# Nanobody variants against a high-potential iron-sulfur protein

The target was a high-potential iron-sulfur protein from Burkholderiaceae: MNNSRRQFVVSSLCVAASTMLVRPAHAADDPMLSETDAQARSLGYVSDAAKVDKAKYSAYTQGQSCGTCSLFQPDPDAKAGHCLIFSGKRVAAAGWCSSYSNM

The starting binder was a nanobody (VHH): EVQLVESGGGLVQPGGSLRLSCAASGFTDDNYLESWVRQAPGKGLEWVATISQDGSRIRYVDSVKGRFTISRDNAKKSLYLQMNSLRAEDTAVYYCAKIHLWIHGGASRGQGTLVTVSS

In silico complex, binder last:
């Protein structure tokens, strides 16, 4: 889709207030980060901390997860949220990556 | 060695303004996210504002949108947080942080600067 730009030029006759009820960009609408994403792979992101490669990430300790990380901003249900590292994507609260910080 | 030093905290009345600064040294590339993070008394850490090194991506936590402005000065290698319309709930120790976007374990933060908003 060409996103919502200009889709109202021809349809000026049907431009609604809020224009197709475009929701404000909402953090909860962003897609979940894939473990195959290049940035995710570089930082060892897994969506479940139980799957952390402890041989590669020897500093990992039980209890570390996105949900306890200083960089995590949870969604209202706290099962997912945003991480400052991964722009435009949500991460699982149960997940983990090697940039875990417990400031 | 990398170093981050925060400054500019202090006591201010509700509705007032402060400008926090963070001086960075020892960083060798531009693949960092720069952030302000705060910890209110008895609370966990909360990220506040984030800017990409080229300034093209800026994010704020909802509670500060319209009141705080993150910025950077590449020539001085400094990160700033302009805080306006301060409220009691903004009372916290504020830290600047640089987080490497690609290298594991690449996060650094400073010692913090205290902001107190009180009548």
């Amino acid at each position: 889709m060409n996103n919502s730009r200009r889709q109202f030029v021809v349809s000026s006759l049907c431009v609604a207030a809020s224009t197709m009820l475009v929701r404000p960009a909402h953090a909860a609408d962003d897609p979940m980060l894939s473990e195959t994403d290049a940035q995710a792979r570089s930082l060892g992101y897994v969506s479940d901390a139980a799957k952390v490669d402890k041989a590669k990430y020897s500093a990992y300790t039980q209890g570390q997860s996105c949900g306890t990380c200083s960089l995590f901003q949870p969604d209202p249900d706290a099962k997912a949220g945003h991480c400052l590292i991964f722009s435009g994507k949500r991460v699982a609260a149960a997940g983990w990556c090697s940039s875990y910080s417990n400031m | 060695e990398v170093q981050l030093v925060e400054s500019g905290g202090g006591l201010v009345q509700p509705g007032g303004s402060l400008r926090l600064s963070c001086a960075a040294s020892g960083f060798t590339d531009d693949n960092y996210l720069e952030s302000w993070v705060r910890q209110a008394p008895g609370k966990g850490l909360e990220w506040v504002a984030t800017i990409s090194q080229d300034g093209s991506r800026i994010r704020y936590v909802d509670s500060v949108k319209g009141r705080f402005t993150i910025s950077r000065d590449n020539a001085k290698k400094s990160l700033y947080l302009q805080m306006n319309s301060l409220r009691a709930e903004d009372t916290a120790v504020y830290y600047c942080a640089k987080i490497h976007l690609w290298i594991h374990g690449g996060a650094s933060r400073g010692q913090g600067t205290l902001v107190t908003v009180s009548s």

Residues are numbered sequentially along each chain, not by an antibody scheme. The site consisted largely of target loops, bordered by a helix. In the starting model, binder Leu33 (CDR1), Thr50 (CDR2), Ile99 and Leu101 (both CDR3) covered a hydrophobic patch formed by target Leu71, Leu84 and Ile85. Further along CDR3, Trp102 lay against the target helix at Ala38 and Gln39, and His104 met target Tyr57 and Ser98.

All structures and outcomes came from structure prediction, and none was measured in a laboratory. Each trial was compared with its parent sequence, the best design up to that point.

## 1. Binder position 57

Threonine in place of Arg57 left the ranking essentially unchanged. The CDR2 arginine had rested against target Ser87, whereas threonine made no consistent contact. That interaction therefore appeared to contribute little in the starting design, which remained the parent sequence.

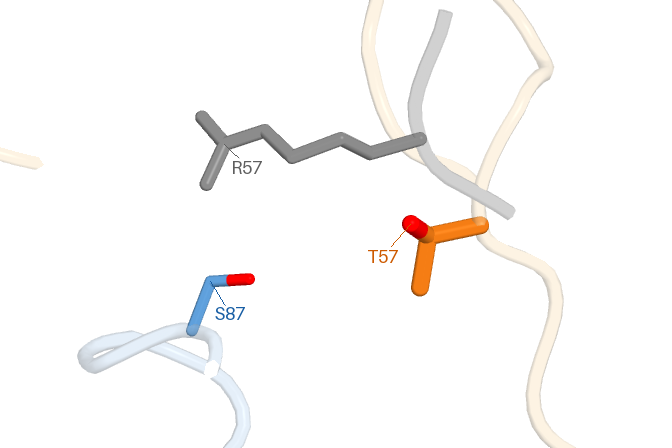
Threonine (orange, new side chain) in place of binder Arg57 (gray, old side chain), with target Ser87 (blue). In every panel, a dashed line is a polar contact in that particular model; a bond that most other predictions lack is treated as absent in the text.

## 2. Binder positions 33 and 35

Arginines in place of both Leu33 and Ser35 produced a large predicted loss. Leu33 had contacted target Leu84 and Ile85, while Ser35 had no regular partner. The variant could not be placed reliably on the target. Long, charged side chains plausibly suited this hydrophobic patch poorly, although the two mutations were not tested separately.

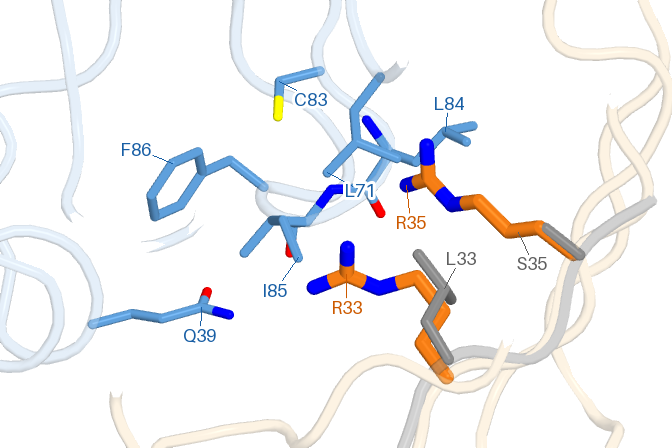
Arginines in place of binder Leu33 and Ser35, overlaid on the parent pose, with target residues including Leu71, Leu84 and Ile85.

## 3. Binder position 102

Serine in place of Trp102 was strongly disfavored by the calculation. Tryptophan had lain against target Ala38 and Gln39 and formed a backbone hydrogen bond to target Ser42. With serine, the arrangement of the complex became uncertain, suggesting that the broad indole ring helped seat CDR3 on the helix.

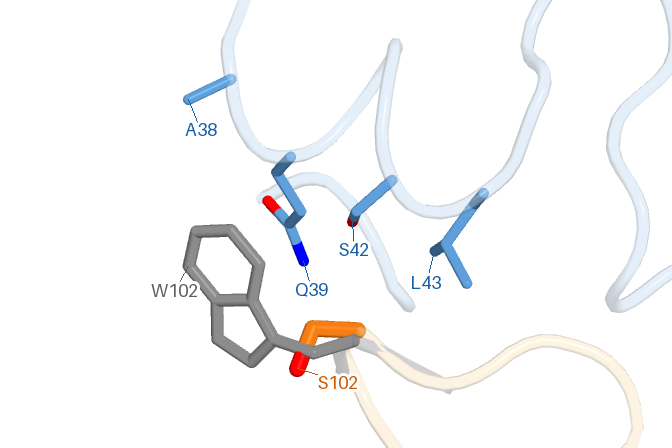
Serine in place of binder Trp102, with target Ala38, Gln39, Ser42 and Leu43.

## 4. Binder position 102

With glycine in place of Trp102, the design ranked lower. The binder shifted, and position 102 exchanged its helix contacts for a backbone hydrogen bond to target Ser98. Binder Leu101 lost its hydrogen bond to target Gln39, and His104 left target Tyr57 and Ser98. Binder His100, Ile103 and Ala107 gained contacts with target Ser99, Tyr57 and Met103, respectively, which may have partly offset the missing ring.

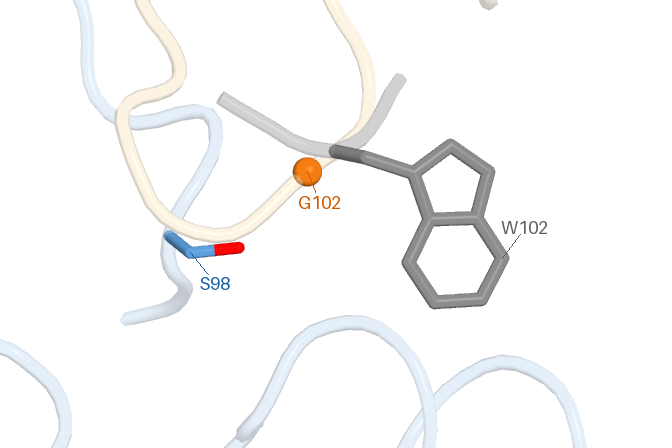
Glycine in place of binder Trp102, with the parent overlaid on the new pose and target Ser98 shown.

## 5. Binder position 103

Proline in place of Ile103 ranked far below the parent sequence. This CDR3 isoleucine had only grazed target Leu43, yet the variant had no well-defined placement. So marginal a contact hardly accounted for the result. Proline restricts the backbone and removes its amide hydrogen, so it may have distorted the loop beside Trp102.

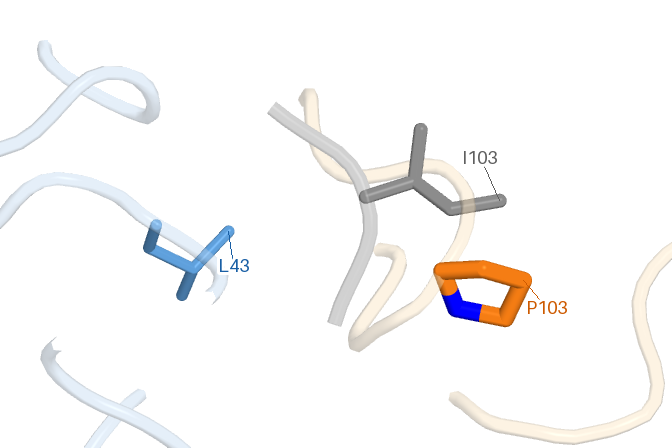
Proline in place of binder Ile103, overlaid on the parent pose, with target Leu43.

## 6. Binder position 99

Methionine in place of Ile99 gave a predicted loss. Both side chains contacted target Leu71, but the binder moved in the methionine model. The stiffer, branched isoleucine may have positioned the base of CDR3 better than a flexible chain of similar hydrophobicity.

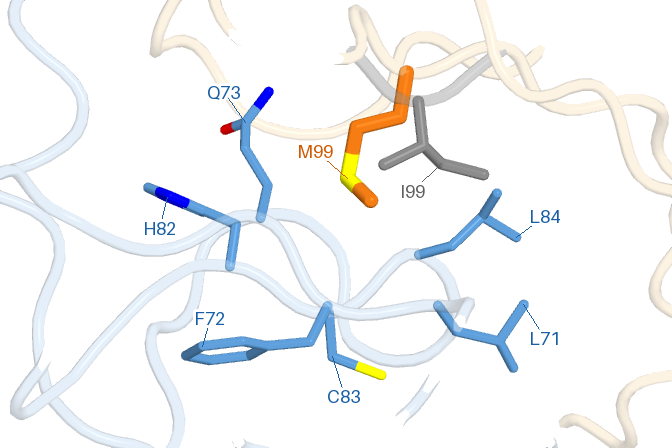
Methionine in place of binder Ile99, with the parent overlaid on the new pose and target residues including Leu71, Phe72 and Leu84.

## 7. Binder position 50

Serine in place of Thr50 was favored by the calculation and entered the parent sequence. Threonine had packed against target Leu84, whereas serine, one methyl group smaller, only brushed target Leu71 and Leu84. These local contacts did not explain the gain. Elsewhere in the new model, binder Arg57 formed a salt bridge with target Asp30 and lay against target His82 and Leu84.

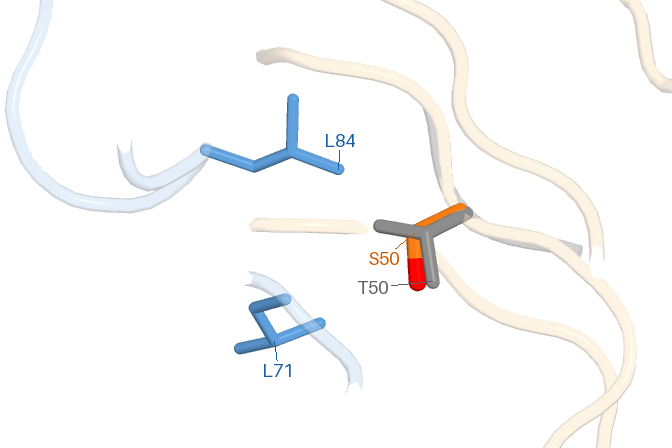
Serine in place of binder Thr50, with the parent overlaid on the new pose and target Leu71 and Leu84 shown.

## 8. Binder position 57

Lysine in place of Arg57 ranked lower than the Ser50 parent sequence. The salt bridge to target Asp30 and the packing against His82 and Leu84 gave way to a glancing contact with target Ser87. Positive charge alone seemed insufficient, perhaps because lysine lacks the reach and flat guanidinium group of arginine.

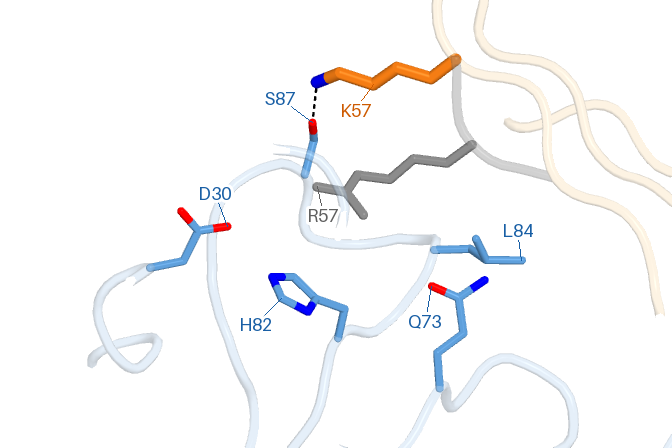
Lysine in place of binder Arg57, with target Asp30, Gln73, His82, Leu84 and Ser87.

## 9. Binder positions 50 and 100

Tyrosine in place of Ser50, together with phenylalanine in place of His100, was strongly disfavored. Tyr50 packed against target Leu71 and Leu84 and hydrogen-bonded to target Ser70, and binder Trp102 gained packing against target Ser42. In CDR3, His100 had lightly touched target Leu43 and Ser99, of which Phe100 kept only Ser99. The added contacts did not account for the loss, and this trial could not assign it to either mutation.

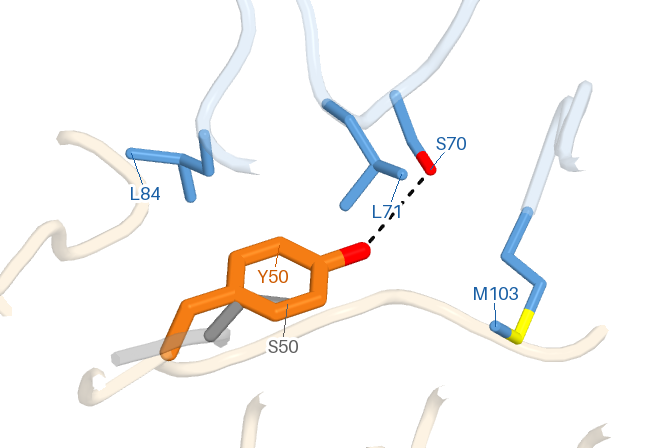
Tyrosine in place of binder Ser50, with target Ser70, Leu71, Leu84 and Met103.

## 10. Binder position 57

Proline in place of Arg57 resulted in a predicted loss. Proline retained none of the arginine's contacts with target Asp30, His82 and Leu84. Binder Val37 also parted from target Met103, and binder Arg59 from target Gln73, suggesting that the disturbance spread beyond the mutated residue.

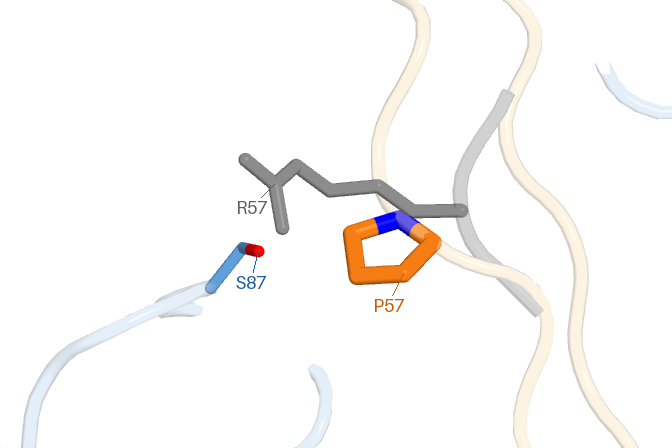
Proline in place of binder Arg57, with the parent overlaid on the new pose and target Ser87 shown.

## 11. Binder position 100

The variant with tryptophan in place of His100 ranked far lower. Histidine had made only marginal contact with target Leu43 and Ser99, but with tryptophan no reliable complex was obtained. A larger, less polar ring may have disrupted the shape of CDR3, a reading also compatible with the Phe100 variant in trial 9.

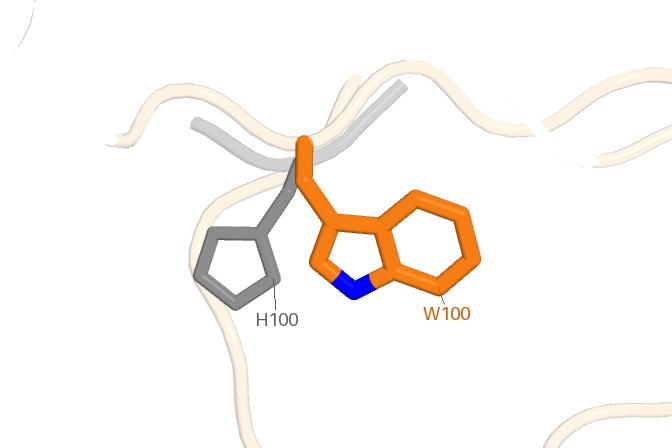
Tryptophan in place of binder His100, overlaid on the parent pose, with no target residue near enough to be drawn.

## 12. Binder positions 57 and 102

Combining threonine in place of Arg57 with glycine in place of Trp102 brought a large predicted loss. The binder adopted a different pose, in which Thr57 had no lasting contact and Gly102 formed a backbone hydrogen bond to target Ser98. Both the salt bridge to target Asp30 and the tryptophan's helix contacts were gone, probably depriving the binder of support at two separate parts of the site.

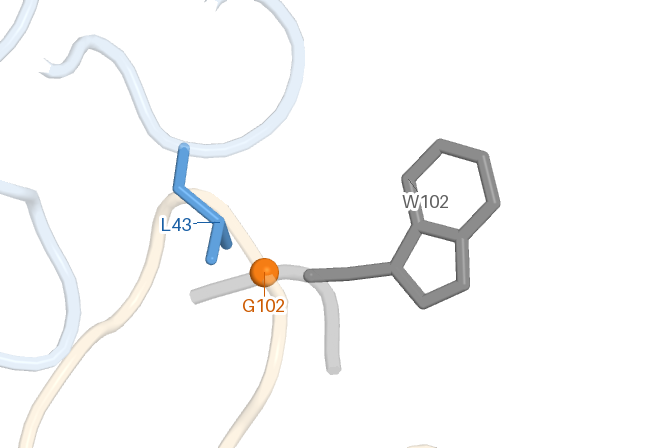
Glycine in place of binder Trp102, with the parent overlaid on the new pose and target Leu43 shown.

## 13. Binder position 57

The calculation disfavored tyrosine in place of Arg57. The ring settled against target Ser87 and did not reproduce the contacts with target Asp30, His82 and Leu84. A large, flat but neutral side chain was apparently no substitute for arginine in the Ser50 background.

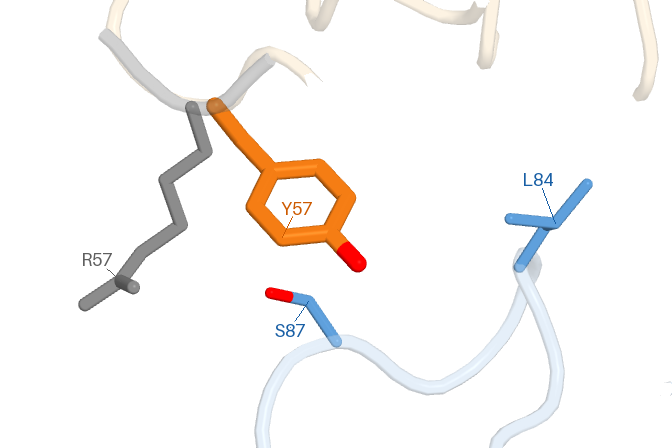
Tyrosine in place of binder Arg57, with the parent overlaid on the new pose and target Leu84 and Ser87 shown.

## 14. Binder position 33

Tryptophan in place of Leu33 led to a large predicted loss. Leucine had sat against target Leu71 and Leu84 in the parent sequence, whereas the variant's position on the target was uncertain. Because tryptophan is also hydrophobic, its size or shape was the likelier problem.

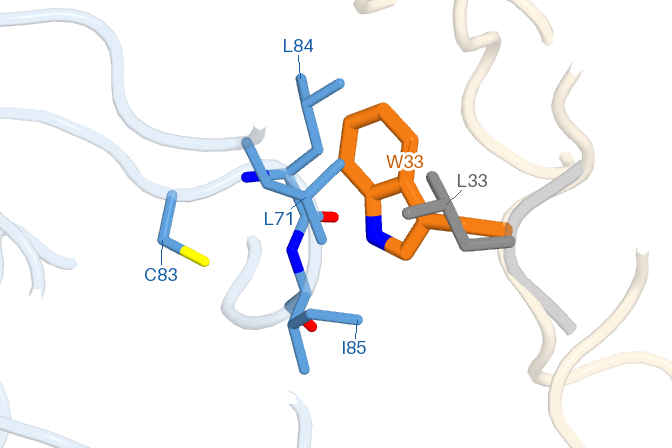
Tryptophan in place of binder Leu33, overlaid on the parent pose, with target Leu71, Cys83, Leu84 and Ile85.

## 15. Binder positions 50 and 101

Phenylalanine in place of Ser50, together with isoleucine in place of Leu101, ranked higher, and both mutations were carried forward. Phe50 packed against target Leu71 and Leu84, which serine had scarcely reached. Ile101 preserved the backbone hydrogen bond to target Gln39 and the contact with Ile85, while binder His104 gained a hydrogen bond to target Ser98. Fuller coverage of the hydrophobic patch was a plausible cause, but neither mutation was tested alone.

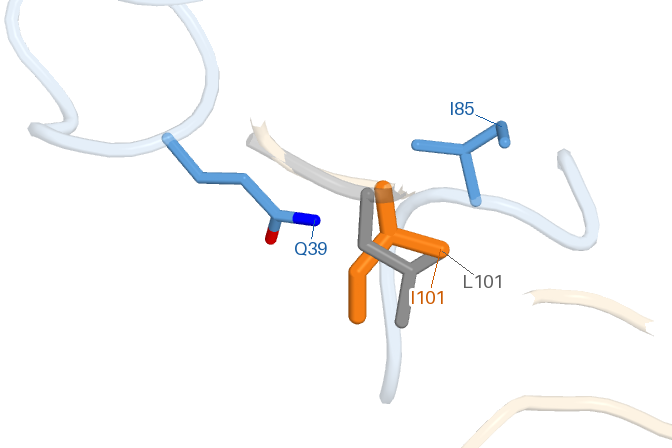
Isoleucine in place of binder Leu101, with target Gln39 and Ile85.

## 16. Binder position 33

Tyrosine in place of Leu33 ranked far below the new parent sequence. Leucine had contacted target Leu71, Leu84 and Ile85. With tyrosine, the binder shifted and this position lost its contact with Leu84. As with tryptophan, a rigid aromatic ring seemed to fit poorly where the compact leucine had sat.

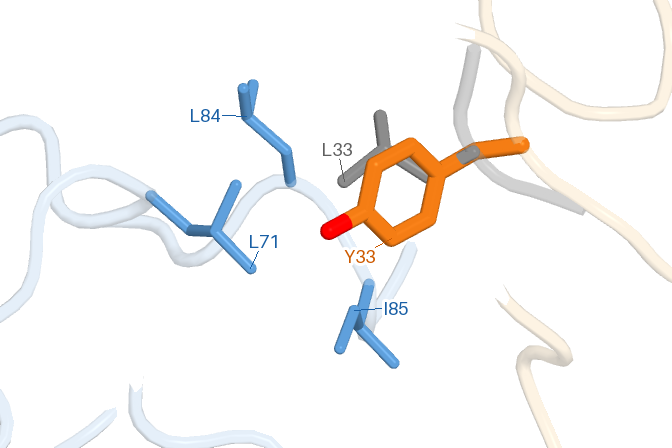
Tyrosine in place of binder Leu33, with target Leu71, Leu84 and Ile85.

## 17. Binder position 104

Glutamate in place of His104 yielded a predicted gain and was retained in the parent sequence. Histidine had packed against target Tyr57 and Ser98 and hydrogen-bonded to the latter. Glutamate kept these interactions, adding a hydrogen bond to target Tyr57 and packing against target Leu43. Its carboxylate can accept hydrogen bonds from both tyrosine and serine hydroxyls, which probably suited this polar part of the site.

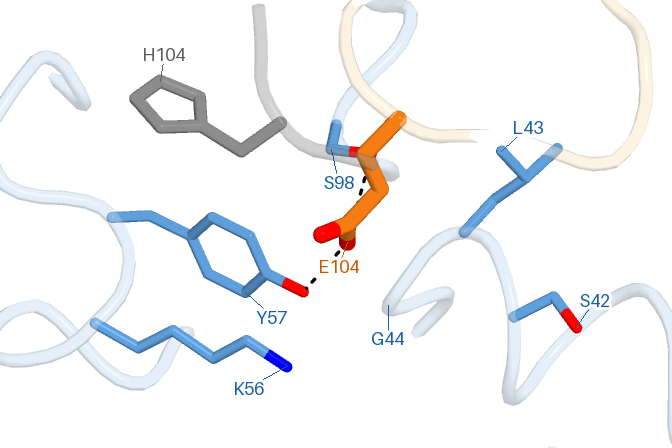
Glutamate in place of binder His104, with target residues including Leu43, Lys56, Tyr57 and Ser98.

## 18. Binder position 102

Glutamine in place of Trp102 was strongly disfavored by the calculation. Packing against target Ala38 and Gln39 was reduced to faint contacts with target Gln39, Ser42 and Leu43. Together with the serine and glycine variants, this suggested that the helix called for a broad packing surface, which even a longer polar chain did not supply.

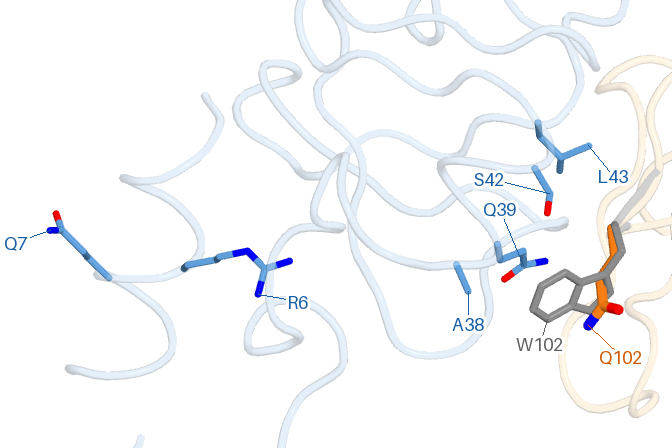
Glutamine in place of binder Trp102, with target residues including Ala38, Gln39, Ser42 and Leu43.

## 19. Binder position 50

Tyrosine in place of Phe50 ranked about level with the parent sequence, so phenylalanine was kept. Both rings lay against target Leu71 and Leu84. Tyrosine added a hydrogen bond to target Ser70, whose benefit may have been offset by the cost of removing water from the hydroxyl. This tolerance pointed to Phe100 as the likelier source of the loss in trial 9, although the backgrounds differed.

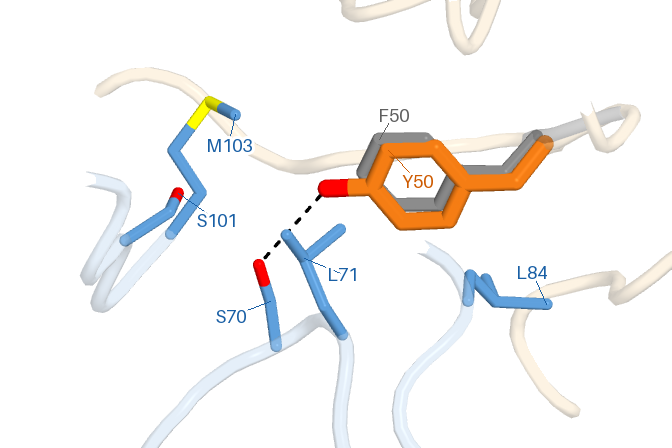
Tyrosine in place of binder Phe50, with target residues including Ser70, Leu71 and Leu84.

## The highest-ranked design

The best design overall came from trial 17: EVQLVESGGGLVQPGGSLRLSCAASGFTDDNYLESWVRQAPGKGLEWVAFISQDGSRIRYVDSVKGRFTISRDNAKKSLYLQMNSLRAEDTAVYYCAKIHIWIEGGASRGQGTLVTVSS

It carried phenylalanine in place of Thr50, isoleucine in place of Leu101 and glutamate in place of His104. It ranked far above the starting design, and its interface was predicted with confidence. In this model, binder Arg57 hydrogen-bonded to the target backbone at Cys83 and Leu84 instead of pairing with Asp30, and binder Arg59 bonded to the target backbone at Ser70 and Phe72. Framework residues Val37 and Trp47 rested against target Met103.

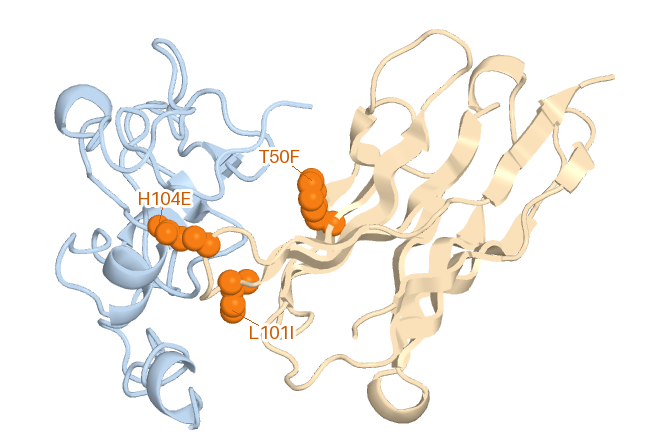
The final complex, with the target in pale blue, the binder in pale orange and the side chains that differ from the start as orange spheres.

## What the predictions favored

At the hydrophobic patch of target Leu71, Leu84 and Ile85, the predictions favored compact aliphatic side chains on the binder: leucine at 33, isoleucine at 99, and isoleucine or leucine at 101. Position 50 accommodated an aromatic ring, with phenylalanine and tyrosine about equal. Around this patch, they favored tryptophan at 102 against the target helix and glutamate at 104 for hydrogen bonds to target Tyr57 and Ser98. Arginine was preferred at binder position 57 once it engaged the region around target Leu84.

The predictions argued against large aromatic rings at binder positions 33 and 100, paired arginines at 33 and 35, methionine at 99, small or polar residues at 102, and proline at 103. Positions 100 and 103 were sensitive despite making little contact with the target, so preserving the shape of CDR3 appeared to matter alongside matching the target's chemistry.